# Side-chain choices in a minibinder for an Hpt domain

The target is an Hpt domain protein from Planctomycetes bacterium K23_9.

Target sequence: MTVAASPKSESIIDIDQALTFTGGDPEMLLSVAELFSEEGPLQLQAIGQSIDDVDAAGIQRTAHQLKGSVVIFGADRTAKAALDVEMMARSGDLSEISNAWMALQSEMKKLFAELKELPDRLASSNEDQIK

Starting binder: QSSSSGGLSSEEERRAKRKQLQELFDVFSDIVDALEEDDADDEEERERYEEEFHEVLKEIRDLLFELKRQ

Structure prediction before any mutation:
């Protein structure tokens, strides 16, 4: 019985899925991660601005865009948090928007932290294979 | 001299490609929504969205590669 029964960690990035989305190319995945580390905070800031402006259409548009960008990392938790913000804006009922926004910010913080560690995680994987 | 317009266009090109990338993420989110919203019973429509998923992903990868090379 060689099944490694390690419980799935609480990681935000699904590395296997992210590699599949980027063609099995770790360097491409790292390129995407670098660009998102620059663009993601700007997208998050745009959502926050739209919330401050009580601009439901802006909230919906920017949350929708962020959701698409995090899917590439297999970040299902983050995508669901962005979807919650998007759906509240679409409904026009922003009464719970502060809670959904806080949850999204929390998930994005975890995603950014994992993106920073991604080069080491990918390099460790290769090193383990060789020695 | 005009052939060296690459100097001015390199920063503008990067900004334009970043905006293009954001638009591709927007389209990608639409495709993901369609796949998740599915009644999986419509196999032909699902196959169509899966093909679009891969096509848009390739465009994102190509654009990212161009941004990295620049």
């Amino acid at each position: 019985m060689t099944v490694a029964a390690s419980p799935k960690s609480e990681s935000i990035i699904d590395i296997d899925q992210a590699l599949t989305f980027t063609g099995g190319d770790p360097e491409m995945l790292l390129s995407v991660a670098e660009l998102f580390s620059e663009e993601g905070p700007l997208q998050l800031q745009a959502i926050g601005q739209s919330i401050d402006d009580v601009d439901a259409a802006g909230i919906q548009r920017t949350a929708h865009q962020l959701k698409g960008s995090v899917v590439i990392f297999g970040a299902d938790r983050t995508a669901k948090a962005a979807l919650d913000v998007e759906m509240m804006a679409r409904s026009g009922d922003l009464s719970e928007i502060s809670n959904a926004w806080m949850a999204l910010q929390s998930e994005m913080k975890k995603l950014f932290a994992e993106l920073k560690e991604l080069p080491d995680r990918l390099a460790s994987s290769n090193e383990d294979q060789i020695k | 001299q005009s052939s060296s317009s690459g100097g001015l266009s390199s920063e503008e090109e990067r900004r334009a490609k970043r905006k293009q990338l954001q638009e591709l993420f927007d389209v990608f989110s639409d495709i993901v929504d369609a796949l998740e919203e599915d009644d999986a019973d419509d196999e032909e429509e699902r196959e169509r969205y899966e093909e679009e998923f891969h096509e848009v992903l390739k465009e994102i990868r190509d654009l990212l590669f161009e941004l990295k090379r620049q």

All structures and binding effects described here are computed, not measured.

## 1. Q22M

What happens when methionine replaces Q22 in the binder's first helix? Predicted binding is unchanged. Glutamine hydrogen-bonds to the target's Q65 through a backbone atom, whereas methionine rests against the target's E39, Q43 and Q65. The trade appears even, and the starting design remains the running best.

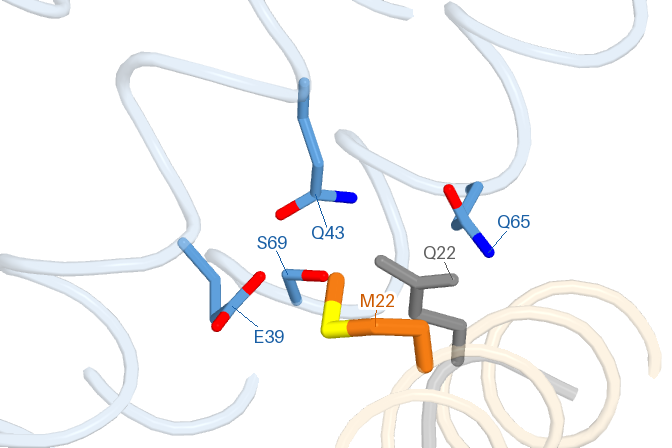
Q22M beside the target's E39, Q43, Q65 and S69, with the old side chain gray, the new one orange and target residues blue. Throughout, dashed lines are the polar contacts of just the one model drawn; the description keeps to bonds found in a majority of the models.

## 2. L67I

Does swapping leucine for isoleucine in the second helix matter? The modelled interaction is about as strong as before. Isoleucine sits against the target's L35, which leucine only grazes, but the binder's S29 loses a hydrogen bond to the target's H64. Leucine stays.

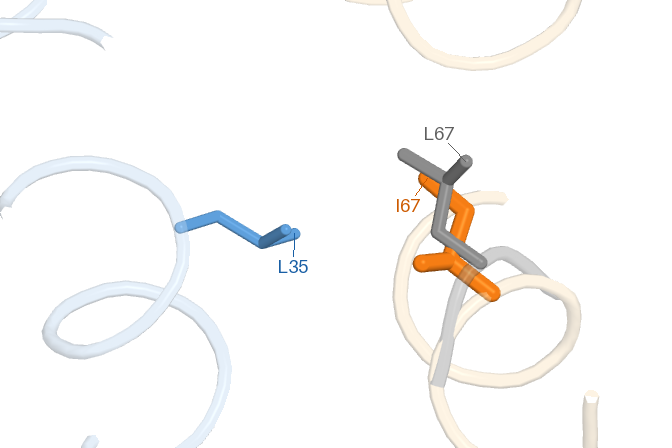
L67I beside the target's L35.

## 3. D33N + L67F

What about an amide in the first helix together with an aromatic ring in the second? The pair is predicted to impair binding and is dropped. The variant cannot be placed reliably on the target. Asparagine cannot keep D33's salt bridge to the target's K67, and phenylalanine might crowd the target's L35, but neither substitution can be singled out.

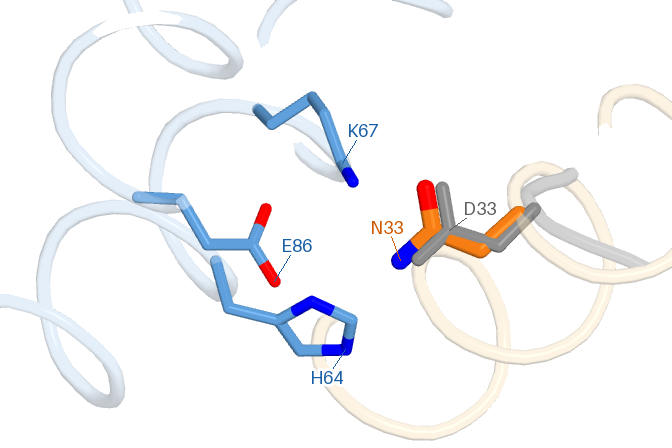
D33N near the target's H64, K67 and E86, with the variant overlaid on the earlier pose.

## 4. D26N

Does the charge at binder position 26 count? Predicted binding holds steady without it. Aspartate brushes the target's H64 and Q65, and the similarly sized asparagine settles against Q65. The starting design remains the running best.

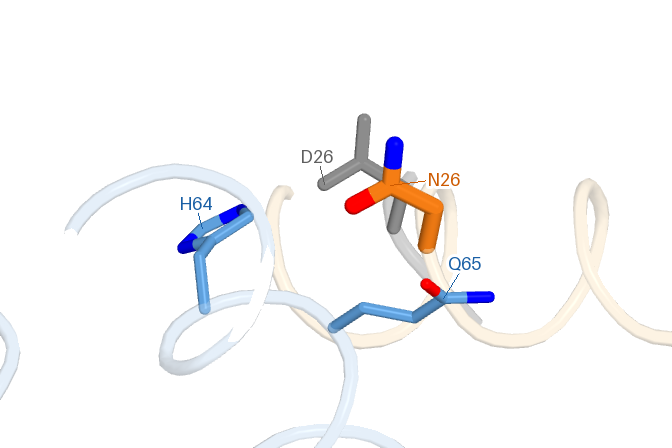
D26N beside the target's H64 and Q65.

## 5. F25Y

What does adding a hydroxyl to this first-helix ring do? It is predicted to improve binding, and the variant becomes the running best. Phenylalanine lies against the target's S69 and I72, while tyrosine lies against Q65 and S69. A ring with a polar tip plausibly suits these polar neighbours, although no new hydrogen bond appears.

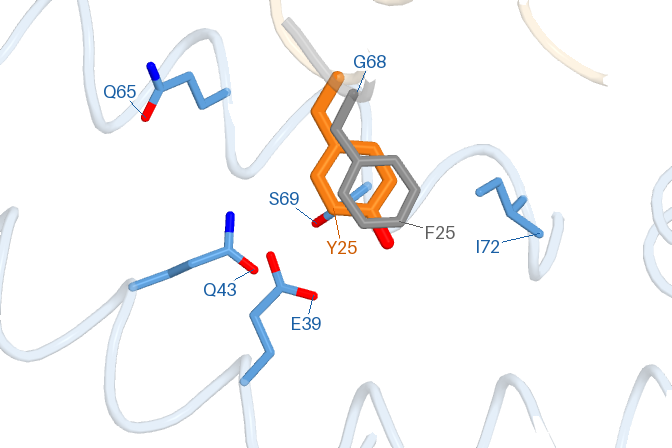
F25Y among the target's Q43, Q65, S69 and I72.

## 6. S29R

How does arginine fare in place of serine in the first helix? The variant is expected to be a much weaker binder, with no dependable placement, so serine stays. S29 nestles against the target's H64, hydrogen-bonding to its side chain and backbone. Such a close fit probably leaves no room for arginine, whose charge would also approach the target's K67.

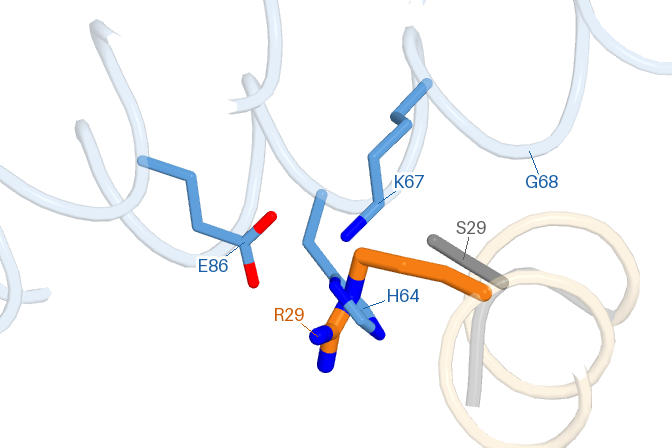
S29R near the target's H64, K67 and G68, with the variant overlaid on the earlier pose.

## 7. L67I

Does isoleucine behave differently now that the binder carries Y25? Predicted binding is again unchanged, and leucine is retained. Here leucine makes no lasting contact, and isoleucine only skims the target's L35. The binder's R61 also loses a hydrogen bond to the backbone of the target's F21.

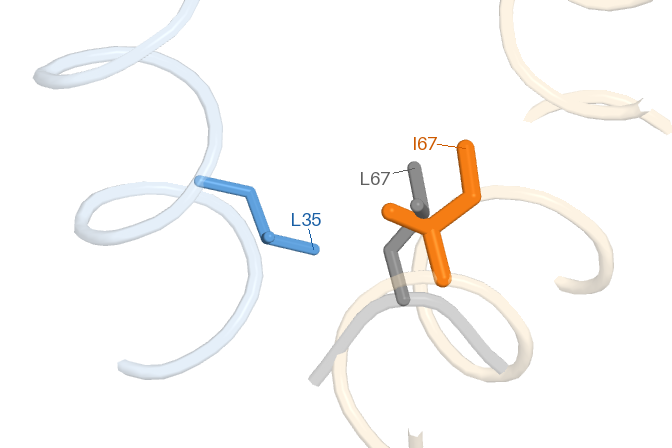
L67I and the target's L35.

## 8. R18F

What follows when a ring replaces arginine in the first helix? The modelled interaction neither strengthens nor weakens appreciably. A salt bridge to the target's E38 gives way to contact between phenylalanine and the target's E39, which may compensate. R18 is kept.

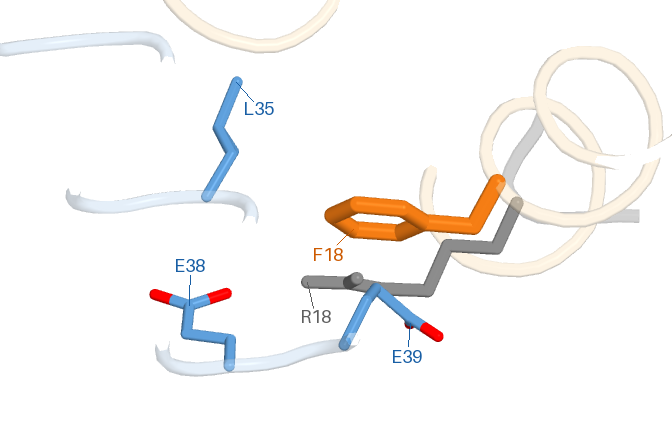
R18F beside the target's L35, E38 and E39.

## 9. D26E

Does lengthening the binder's acid by one carbon make a difference? Predicted binding stays level, so aspartate remains. Glutamate preserves the backbone hydrogen bond with the target's H64 and the contact with Q65, and adds a salt bridge to the target's R61. Ordering a flexible side chain and stripping its water may cost what that bridge earns.

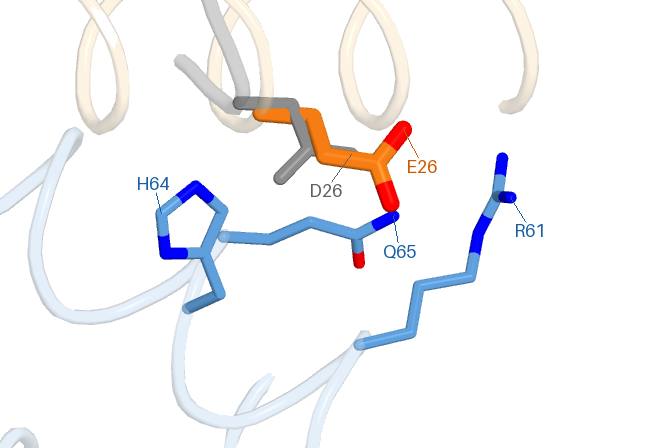
D26E beside the target's R61, H64 and Q65.

## 10. D30K

What if the charge at binder position 30 is reversed? Predicted binding is reduced, and the variant is set aside. Aspartate hydrogen-bonds to the target's H64, whereas the lysine variant has no trustworthy bound structure. Lysine cannot accept a hydrogen bond, so it is probably a poor partner for this histidine.

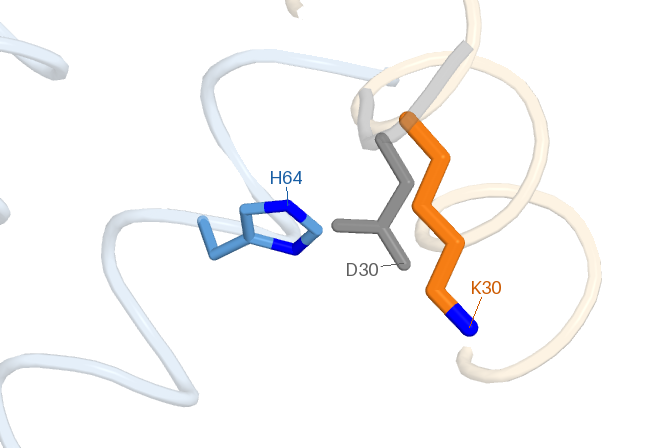
D30K beside the target's H64.

## 11. D30Q

And what about neutral glutamine there? It too is predicted to impair binding, so D30 stays. Glutamine makes only glancing contact with the target's H64. The binder's D26 changes how it bonds to that histidine, and the binder's R61 loses its bond to the target's F21 backbone. Together, the two substitutions suggest that position 30 favors a short, acidic acceptor.

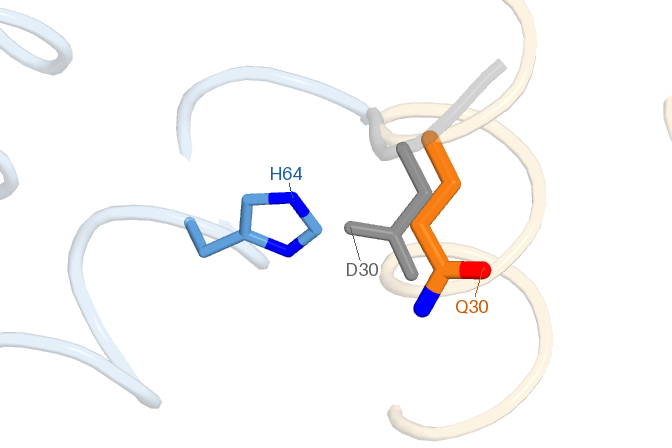
D30Q and the target's H64.

## 12. Q22L + L64Y

What comes of placing leucine in the first helix and tyrosine in the second? The modelled interaction gets stronger, and both enter the running best. L22 presses against the target's E39, Q43 and Q65, which glutamine now scarcely reaches. Y64 exchanges leucine's contact with the target's V32 for S31 and E34, keeps L35, and hydrogen-bonds to E34.

The binder also repositions. Its L21 meets the target's L35 and E39, and its H54 bonds to the target's T22 backbone, while its D26 and R61 lose backbone hydrogen bonds. Neither substitution is tested alone, so the credit belongs to the pair.

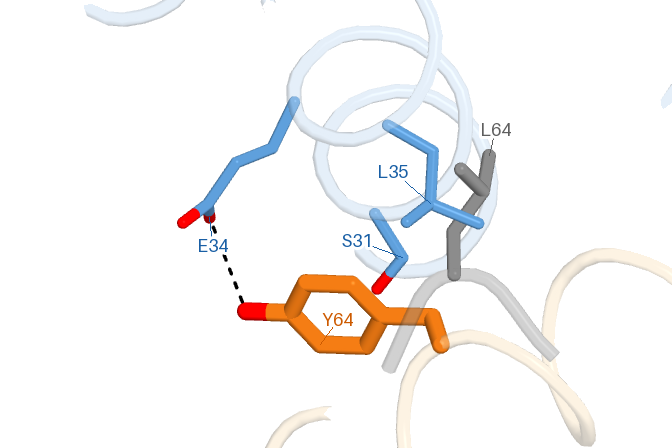
L64Y beside the target's S31, E34 and L35, with the old binder overlaid on the new pose.

## 13. Q70L

Does leucine at the binder's last position change anything? The variant is expected to be a stronger binder and takes over as the running best. Neither residue has a persistent contact with the target. The binder's H54 switches its hydrogen bond from the target's T22 backbone to that of F21, but the contacts do not explain the gain.

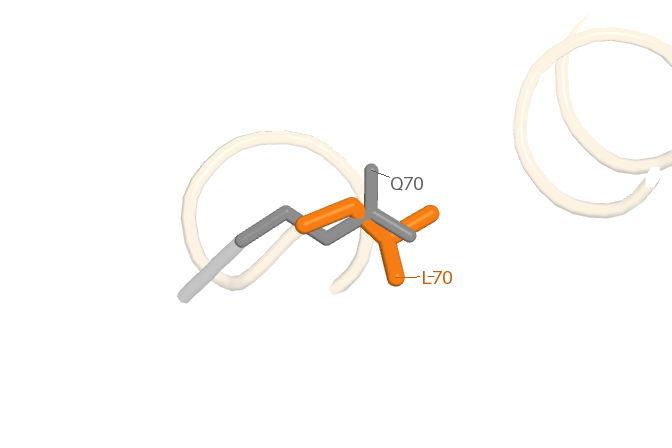
Q70L, with no target residue close enough to be drawn.

## 14. E50T

How does threonine compare with glutamate in the second helix? Predicted binding is much the same, and E50 stays. Glutamate has no regular partner, and threonine just brushes the target's T20, suggesting a peripheral position. The binder's H54 returns to the target's T22 backbone.

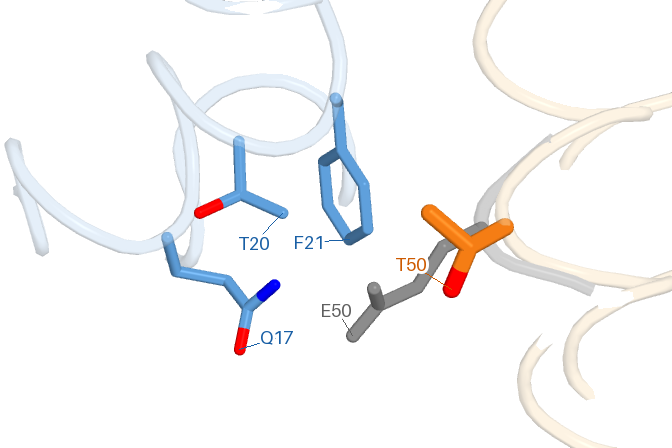
E50T near the target's Q17, T20 and F21.

## 15. L21Q

What happens when this first-helix leucine becomes polar? Predicted binding falls sharply, and leucine is kept. L21 covers the target's L35 and E39, whereas glutamine hardly reaches E39 and leaves L35. The binder's I60 and Y64 lose contact with the target's V32 and S31, respectively, and its S29 trades a bond to the target's H64 for one to the G68 backbone. Hydrophobic contact here seems to seat both helices.

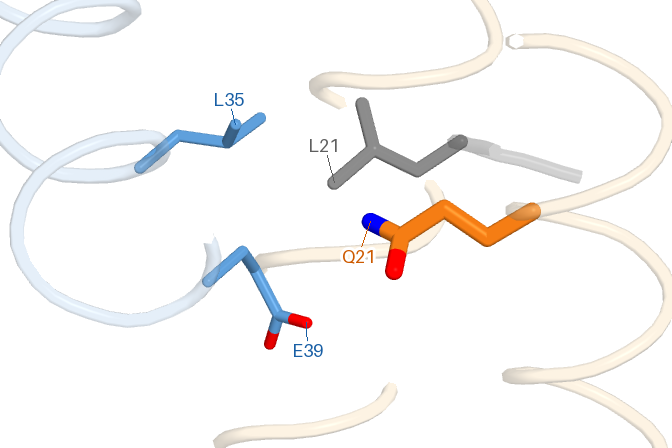
L21Q beside the target's L35 and E39.

## 16. D26S

What does serine do at binder position 26? It is predicted to improve binding and joins the running best. Aspartate's contact and hydrogen bond with the target's Q65 give way to a backbone hydrogen bond with H64. The binder's L22 also leaves Q65, and its H54 moves from the target's F21 backbone to T22. Since asparagine and glutamate made no difference in earlier designs, small size may matter more than charge.

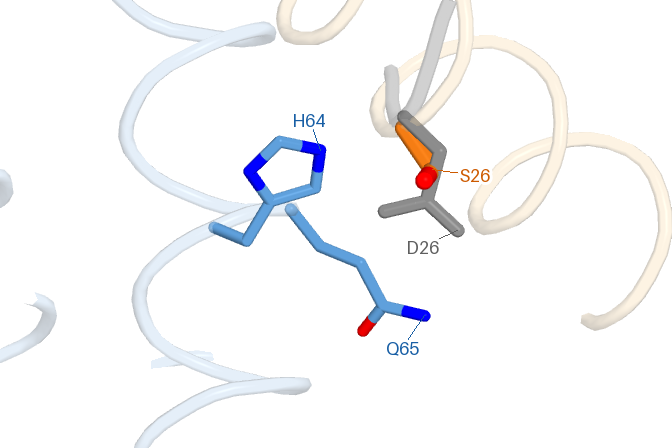
D26S beside the target's H64 and Q65.

## What the target wants

The best design overall carries Q22L + F25Y + D26S + L64Y + Q70L and is expected to be a much stronger binder than the start, with a confidently modelled interface.

Final binder: QSSSSGGLSSEEERRAKRKQLLELYSVFSDIVDALEEDDADDEEERERYEEEFHEVLKEIRDLYFELKRL

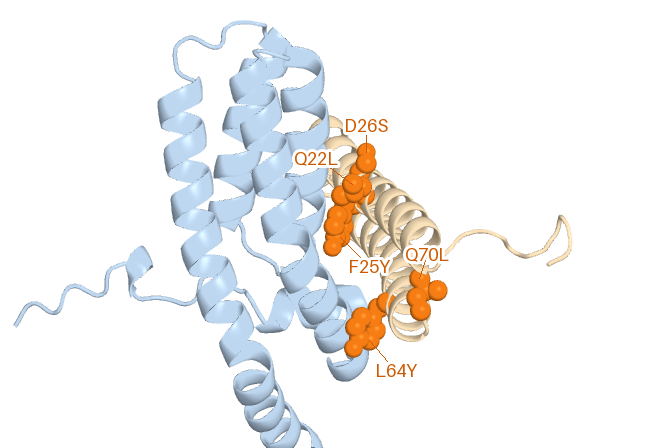
The final complex, with the target pale blue, the binder pale orange and side chains that differ from the start as orange spheres.

The predictions favor a hydrophobic centre, with the binder's L21 against the target's L35. The binder's F28, V32, F53, L57 and I60, never varied, cover the target's F21, V32, V71 and I72. Where the surface turns polar, tyrosine fits: binder Y25 by the target's Q65 and S69, and binder Y64, introduced with L22, by the target's E34.

Around the target's H64, the predictions favor short polar side chains: serine at binder positions 26 and 29, and aspartate at 30. The binder's D33 pairs with the target's K67, though its separate value is untested. They disfavor a polar replacement for L21, a bulky positive residue at 29, and lysine or glutamine at 30. Extra contacts at the rim, even a salt bridge, need not improve predicted binding.